# Interface mutations in a minibinder against a TACK group clan AA aspartic protease

Target protease sequence: MVLKLRVKIERIDRSLFVETVGLANSGFIGVEPEILIPARLAQELKLHEVREPEAHTKITGDGREVTLMKYRNSVNVYVLTEDRVEGPILCSALVSPRARYILLNDKLLGKLKVVLLDFSSGTWCFRDELGRRERRSL

Starting minibinder sequence: GQEELERFDKIFADFVKDFESFVKSEAFAKINFPTASDGGADDEKDGYTAENKLAIFEHYFEQNKAMFKNARADLLARIAAQ

Predicted structure:
Amino acid sequence: MVLKLRVKIERIDRSLFVETVGLANSGFIGVEPEILIPARLAQELKLHEVREPEAHTKITGDGREVTLMKYRNSVNVYVLTEDRVEGPILCSALVSPRARYILLNDKLLGKLKVVLLDFSSGTWCFRDELGRRERRSL
Amino acid sequence: GQEELERFDKIFADFVKDFESFVKSEAFAKINFPTASDGGADDEKDGYTAENKLAIFEHYFEQNKAMFKNARADLLARIAAQ
Repeated sequence: MVLKLRVKIERIDRSLFVETVGLANSGFIGVEPEILIPARLAQELKLHEVREPEAHTKITGDGREVTLMKYRNSVNVYVLTEDRVEGPILCSALVSPRARYILLNDKLLGKLKVVLLDFSSGTWCFRDELGRRERRSL
Repeated sequence: GQEELERFDKIFADFVKDFESFVKSEAFAKINFPTASDGGADDEKDGYTAENKLAIFEHYFEQNKAMFKNARADLLARIAAQ
């Protein structure tokens, strides 16, 4: 099961933000906190006003190369729940013209302290809630 | 104290057992995700292969094991401070 989390994506200058749903345990893996967003969302947040975009090449799971626009360290990301907000975590935003989903990479998920408890049911918690509380995927 | 630590260790043992069952399950076999690097092929073509899918879930399994270990160390430090 893919874990779905409610997130806030806030431009680094804190003047614009969106609240939306991101996917957590995807194949999006990196060396630093990153979030993949659709082009429409990057335009809505006007990321070009705070960072110059960079071309960034990733290797897909089938070995092909894909080029994405990257806005380095351009956003703060939060996980939002009914009783708690975790974050901000400074992230680079990667933009694909074909992306339909918002993907949180492994390093971002770790910084947000999200622990996956049961991959089958989508059960998770914050790290400090281990042994005390379980949360469900959206 | 000791009861909390025992509950924690049971949660971790269940996490390991549940992961082992999950990767052998029909639900796992049916999982297809889009990836950040898929370039926009359709969802069926952009899904994981079995090998890539397992490697991705094993990566998250290892990451979560590290988080359990850190949380356990924090718990032990709190118990020792009491």

The target was a clan AA aspartic protease from the TACK group, possibly a single domain of it, and the binder had 82 residues. All structures and binding changes described here were computed, and none was observed experimentally.

In the starting model, binder helix 1 lay against target residues L117 to S120 and L130 to R132. A long binder loop reached target V2, F28, T60 and Y101. Binder helix 3 ran along the target's N25 to I29 loop, past D106 and onto the strand containing V114 to L116. Each candidate was made from the best design at that point, called the parent, and was compared with it.

## The binder loop

As for A36Y, the binder was predicted to bind about as well as before. The alanine had rested on target F28, whereas the tyrosine also reached target L36, K58, T60, V66 and L103 and formed backbone hydrogen bonds with G27 and I29. However, the pose shifted and binder Y60 lost its hydrogen bond to target S26, which may have offset the added contact. The parent was retained.

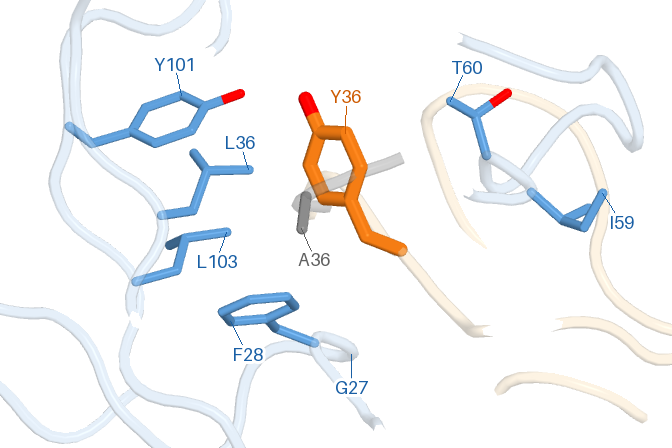
A36Y near target F28, L36, T60 and L103, with the old side chain in gray, the new one in orange and target residues in blue. In every panel, a dashed line is a polar contact in that particular model; some don't hold up in repeat predictions, and the text doesn't count them.

Once G39D was introduced, the modelled interaction persisted essentially unaltered. The glycine had no stable partner, and the aspartate formed a salt bridge with target R64. Nearby, binder A36, S37 and N52 lost their respective contacts with target F28, T60 and G61, suggesting that the loop had traded one attachment for another. The mutation was not kept.

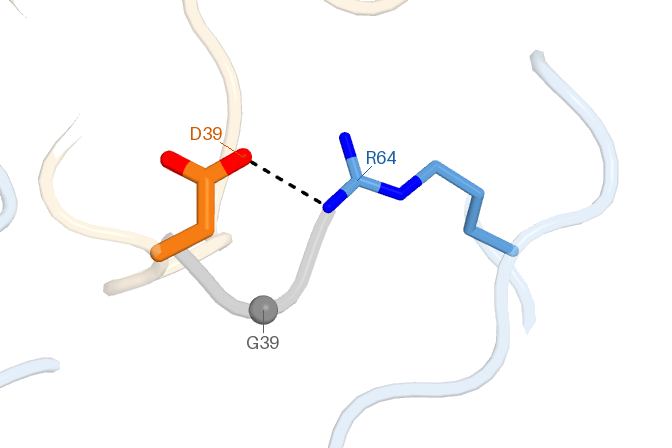
G39D and target R64, with the old binder laid onto the new pose.

The predicted binding outlook for S37T was neutral. Threonine preserved the serine's contact with target T60 and, being a methyl group larger, also reached V66. This small addition apparently counted for little, and S37 stayed.

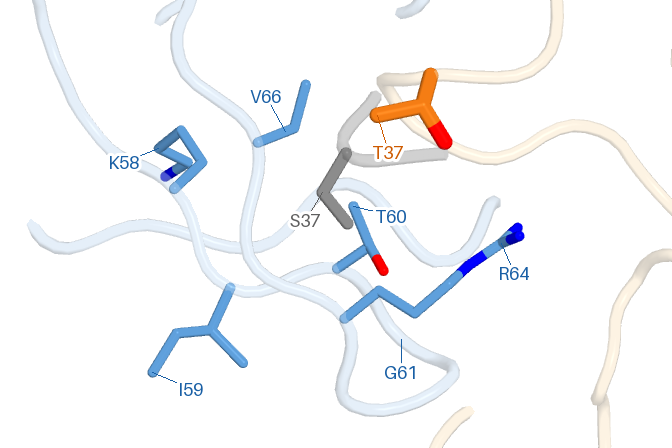
S37T beside target K58, T60, R64 and V66.

With F33D in place, computed binding stayed about level. The phenylalanine's contact with target V2 gave way to a hydrogen bond from the aspartate to the backbone of target G61, while binder P34 and A36 slipped off target Y101 and F28. That so different a residue served equally well suggested that the aromatic ring offered little net benefit. The starting design remained the parent.

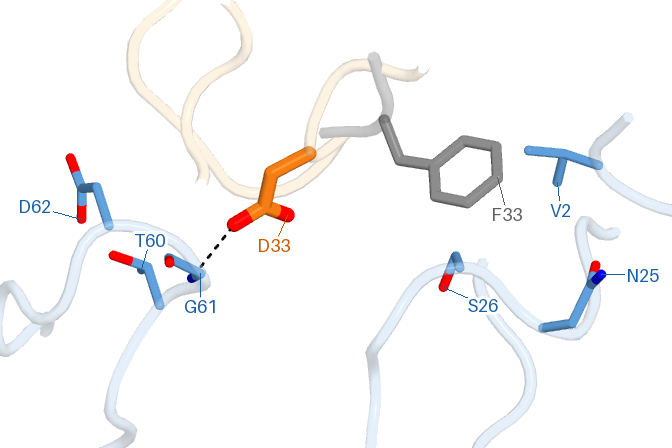
F33D with target V2, N25, S26 and G61.

Carrying F33L, the binder formed a predicted interaction far stronger than that of the parent. The leucine only grazed target V2 and N25, so its own contacts did not explain the gain. Around it, binder I31 met target M1, P34 met target S26 and Y48 met target D62, although some other contacts were lost. A smaller, still nonpolar side chain may have let the loop settle more favorably. F33L was carried forward.

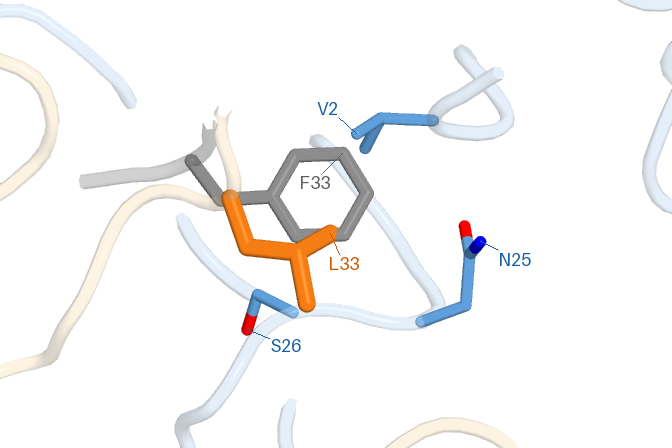
F33L beside target V2, N25 and S26.

## Helix 1 and the loop

As for F22W with P34I, the binder ended up with far worse predicted binding. Tryptophan touched the same target residues as the phenylalanine, F119 and S120. The proline had rested against target S26 and L103 and shared a backbone hydrogen bond with G27, whereas isoleucine made only glancing contacts and lacked that bond. Losing proline's rigidity may have loosened the loop, but the bulkier tryptophan could also have contributed. Neither mutation was kept.

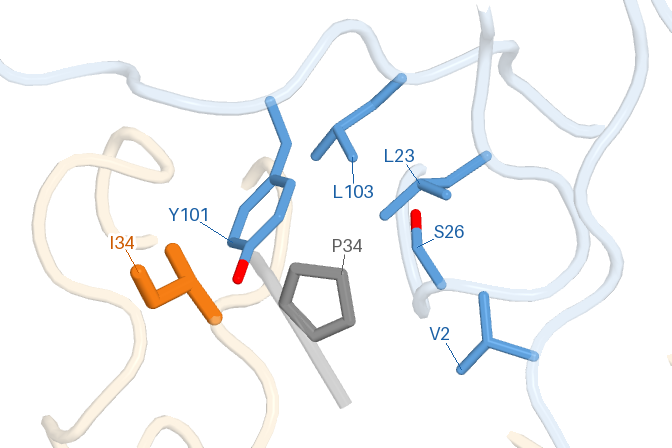
P34I among target L23, S26, Y101 and L103.

Once A41S was introduced, predicted affinity remained much the same. The alanine had brushed target R98 and R100, and the serine brushed Y101 instead. The added hydroxyl appeared to find no firm partner at this edge of the site, and the parent was unchanged.

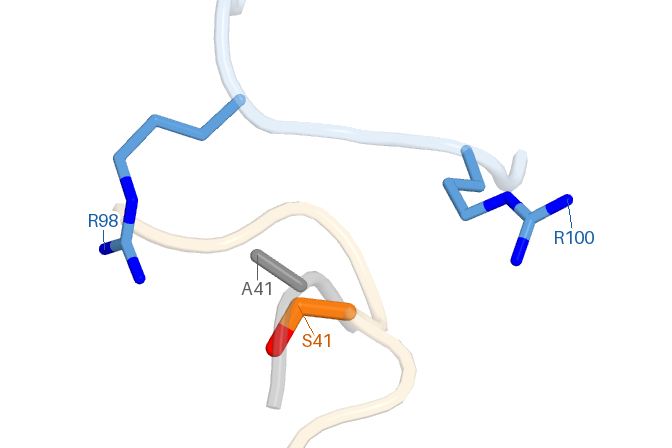
A41S near target R98 and R100.

For A36L together with D38G, the predicted binding outlook was positive. A36 had only skimmed a largely nonpolar target patch, while leucine sat against target F28, L36, K58, T60 and V66 and made a backbone hydrogen bond to S96. Position 38 stayed in light contact around target R98 and A99, and the backbone of binder T35 gained a hydrogen bond to target Y101. Better filling of the patch was a plausible cause, though glycine's flexibility may also have helped. Both mutations entered the parent.

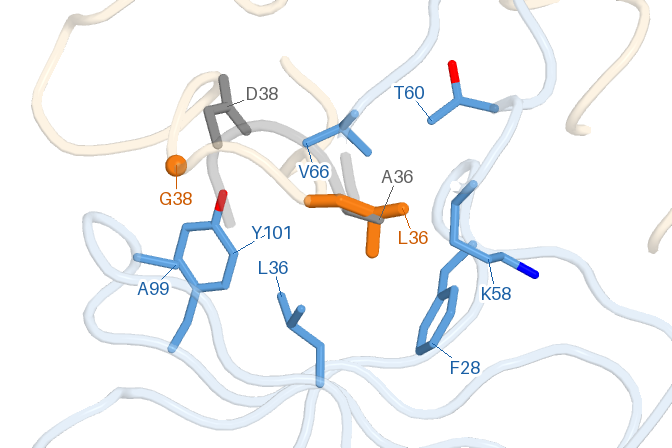
A36L and D38G with target F28, L36, K58, V66, A99 and Y101.

With I11T in place, modelled binding rose. Threonine lay against target G131 just as isoleucine had, and binder M67 and A71 lost contacts with target K113 and L130, respectively. These changes did not account for the improvement, although a smaller, more polar residue might suit a position facing a loop glycine. I11T was carried forward.

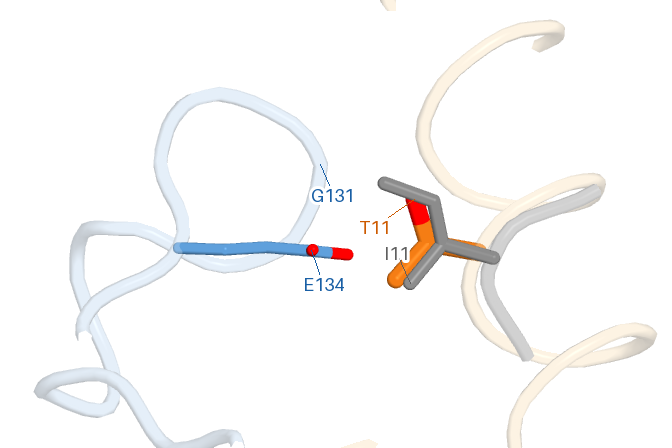
I11T beside target G131 and E134.

## Helix 3 and the loop

Carrying I56T, the binder was predicted to interact far more weakly than the parent. Isoleucine had covered target G27, but the shorter threonine scarcely reached S26 and G27. Binder T35 and L36 also lost their backbone hydrogen bonds to target Y101 and S96. Because glycine leaves the backbone exposed, a sizeable nonpolar side chain may be needed to fit closely there and steady the neighboring binder loop. I56 was retained.

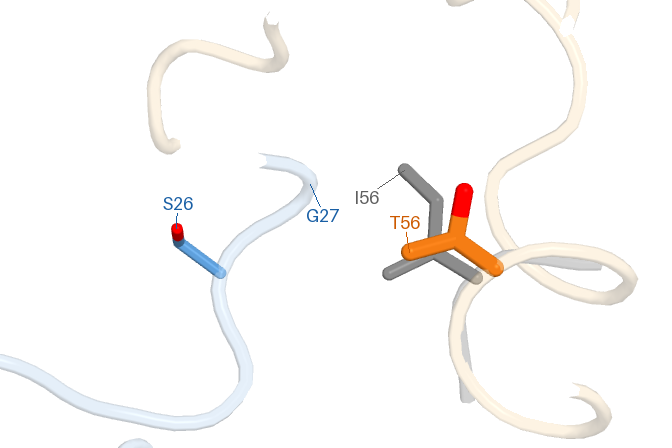
I56T facing target S26 and G27.

As for L36N, the binder ended up binding far worse in the model. Leucine had engaged target F28, L36 and K58, whereas asparagine kept only F28 and lost the backbone hydrogen bond to S96. Hydrogen bonds from binder T35 to target Y101 and from binder Y60 to target F28 also disappeared. Since the two side chains are similar in size, the polar amide was probably a poor match for this patch. The leucine stayed.

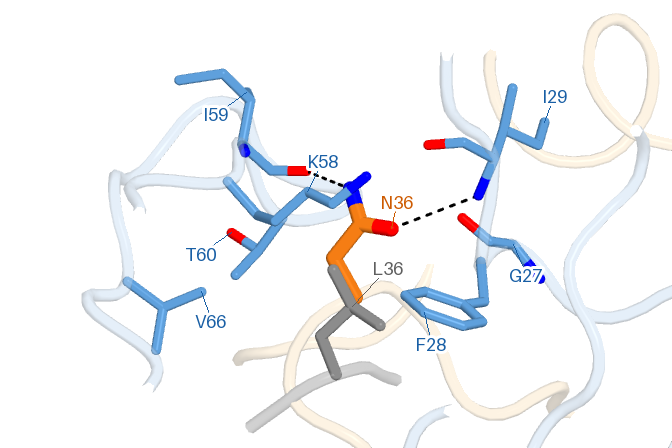
L36N among target F28, K58, T60 and V66.

Once Y60N and Q63H were introduced, the computed interaction weakened greatly. The tyrosine had spanned target N25, S26, D106, L116 and F119 and hydrogen-bonded to the backbones of S26 and F28. Asparagine reached only target N25 and F119, with a hydrogen bond to the N25 backbone. Histidine stayed against target D106 but lacked the glutamine's bond to its backbone. Either loss could have mattered, and the pair was discarded without their effects being separated.

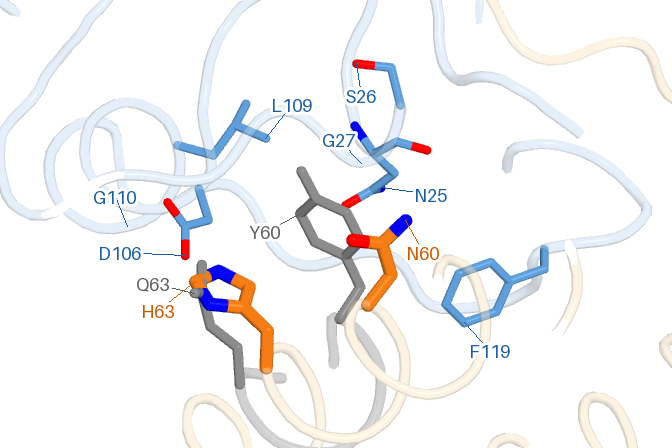
Y60N and Q63H with target N25, S26, D106 and F119.

The predicted binding outlook for M67L was negative. Methionine had extended across target V114, V115 and R127, while leucine touched V115 alone. Both are hydrophobic, so the difference probably lay in the reach and flexibility of the unbranched chain. The parent kept M67.

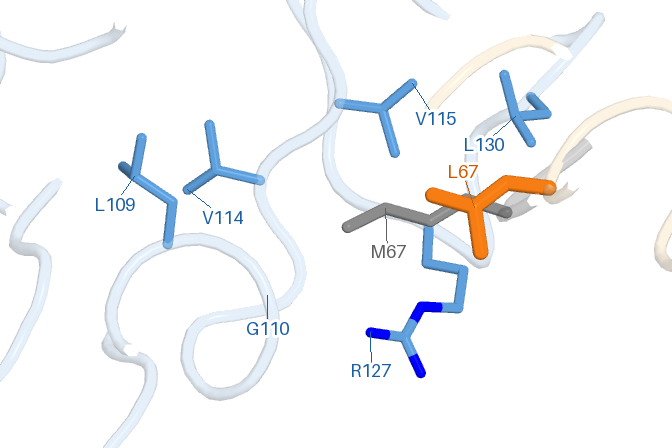
M67L near target V114, V115 and R127.

With I56E in place, predicted binding fell sharply. Glutamate maintained the isoleucine's contact with target G27, added S26 and formed a hydrogen bond to the G27 backbone. However, binder L36 and Y60 lost their hydrogen bonds to target S96 and S26, respectively. Shielding a charge from water likely cost more than the new bond returned, consistent with the nonpolar preference suggested by I56T. The mutation was dropped.

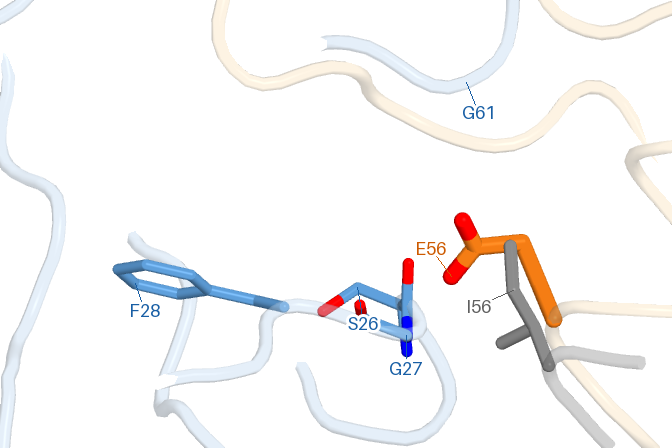
I56E beside target S26, G27, F28 and G61.

Carrying K45W, the binder formed a modelled interaction that roughly matched the parent's. The lysine had made no lasting contact, and the tryptophan merely grazed target R64. This loop position seemed too peripheral for a large ring to bury useful surface, and K45 remained.

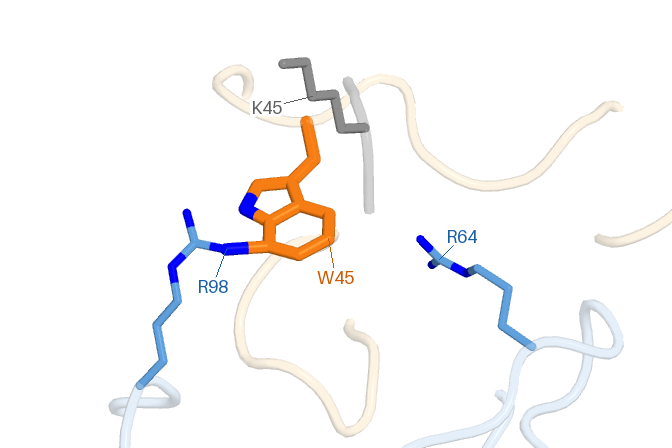
K45W near target R64 and R98, with the old binder laid onto the new pose.

## The target's terminal regions and the surface around F119

As for E4D with L33Q, predicted binding ended up far worse. Aspartate, one methylene shorter than glutamate, lost the salt bridge to target R132. Glutamine engaged target V2 more closely than leucine had and hydrogen-bonded to the N25 backbone, but binder P34, T35 and L36 lost interactions with target L103, Y101 and S96. The broken salt bridge, the disturbed loop or both may have been responsible. Neither mutation was adopted.

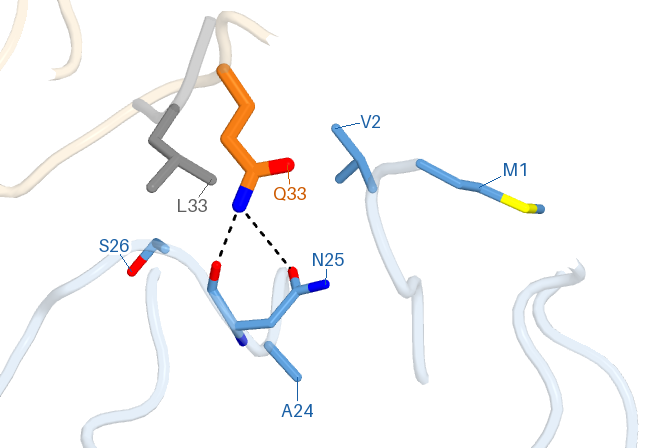
L33Q among target M1, V2, N25 and S26.

Once F19M was introduced, the predicted interaction weakened substantially. Methionine still touched target F119, as phenylalanine had, but binder Y60 lost contact with target L116 and F119, and binder N64 no longer rested against target L116. The rigid ring at position 19 may therefore have helped seat helix 3 in addition to making its own contact. F19 was retained.

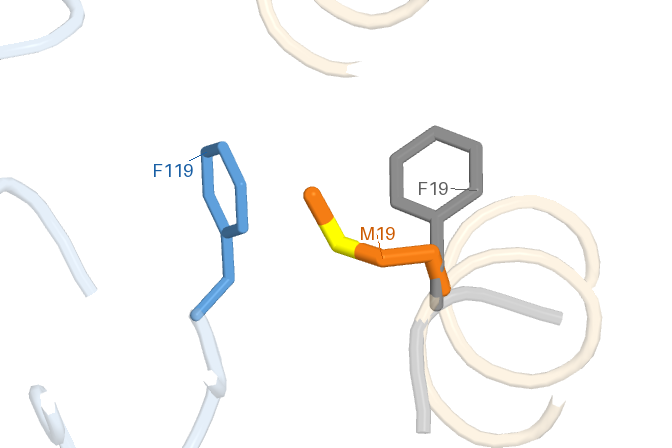
F19M beside target F119.

For F57Y, the computed binding outlook was neutral. Tyrosine preserved the ring's contact with target F119 and added a hydrogen bond to the backbone of target M1. A bond to a chain end, likely mobile and well hydrated, may have offered little net gain. The parent was unchanged.

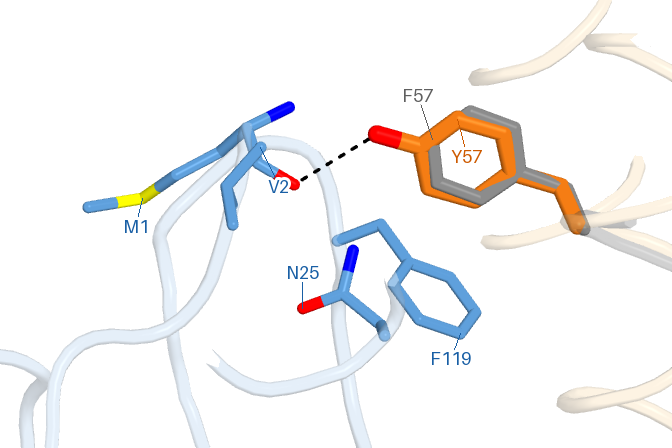
F57Y with target M1, V2, N25 and F119.

With N64W in place, predicted binding fell. Asparagine had lain against target V115 and L116 and hydrogen-bonded to the L116 backbone. Tryptophan also reached target N25 and F119, and it bonded to the V114 backbone instead. Binder Y60 lost its contacts with target L116 and F119, suggesting that the large ring had crowded its neighbor. The mutation was not kept.

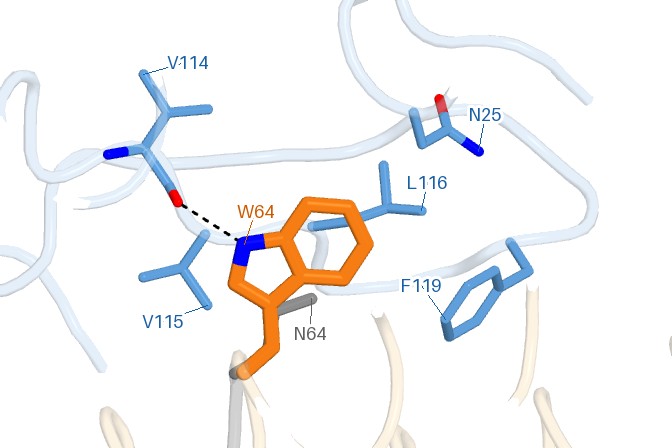
N64W among target N25, V114, V115, L116 and F119.

## The whole interface

The best design carried I11T, F33L, A36L and D38G. It was predicted to bind far better than the starting design, and its interface was modelled with confidence.

Final minibinder sequence: GQEELERFDKTFADFVKDFESFVKSEAFAKINLPTLSGGGADDEKDGYTAENKLAIFEHYFEQNKAMFKNARADLLARIAAQ

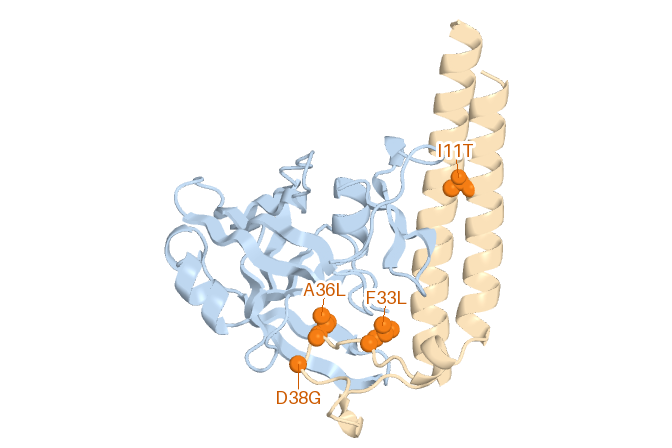
The whole final complex, with the target in pale blue, the binder in pale orange and the side chains that differ from the start as orange spheres.

The predictions favored a binder whose helices surrounded target F119 with aromatic residues at positions 19, 22, 57 and 60. Phenylalanine was much preferred to methionine at 19, while 57 accepted phenylalanine or tyrosine. On helix 3, they favored nonpolar I56 over target G27, compact N64 bonded to the backbone of target L116, and long, flexible M67 across target V114, V115 and R127. Binder Y60 and Q63, both hydrogen-bonded to the target backbone, were supported as a pair.

In the binder loop, the predictions favored leucine at 33 and a leucine at 36 that filled the patch around target F28, accompanied by G38. On helix 1, threonine was preferred to isoleucine at 11, for no reason evident in the contacts. Binder E4 and P34 appeared worth preserving, although each was changed only alongside another mutation.

The changes to avoid were polar replacements for binder L36 or I56, a shorter branched chain at 67 and a bulky ring at 64. The substitutions tried at binder positions 37, 39, 41 and 45 made little difference. An added hydrogen bond or salt bridge did not by itself ensure better predicted binding, particularly when the binder loop or Y60 gave up existing contacts in exchange.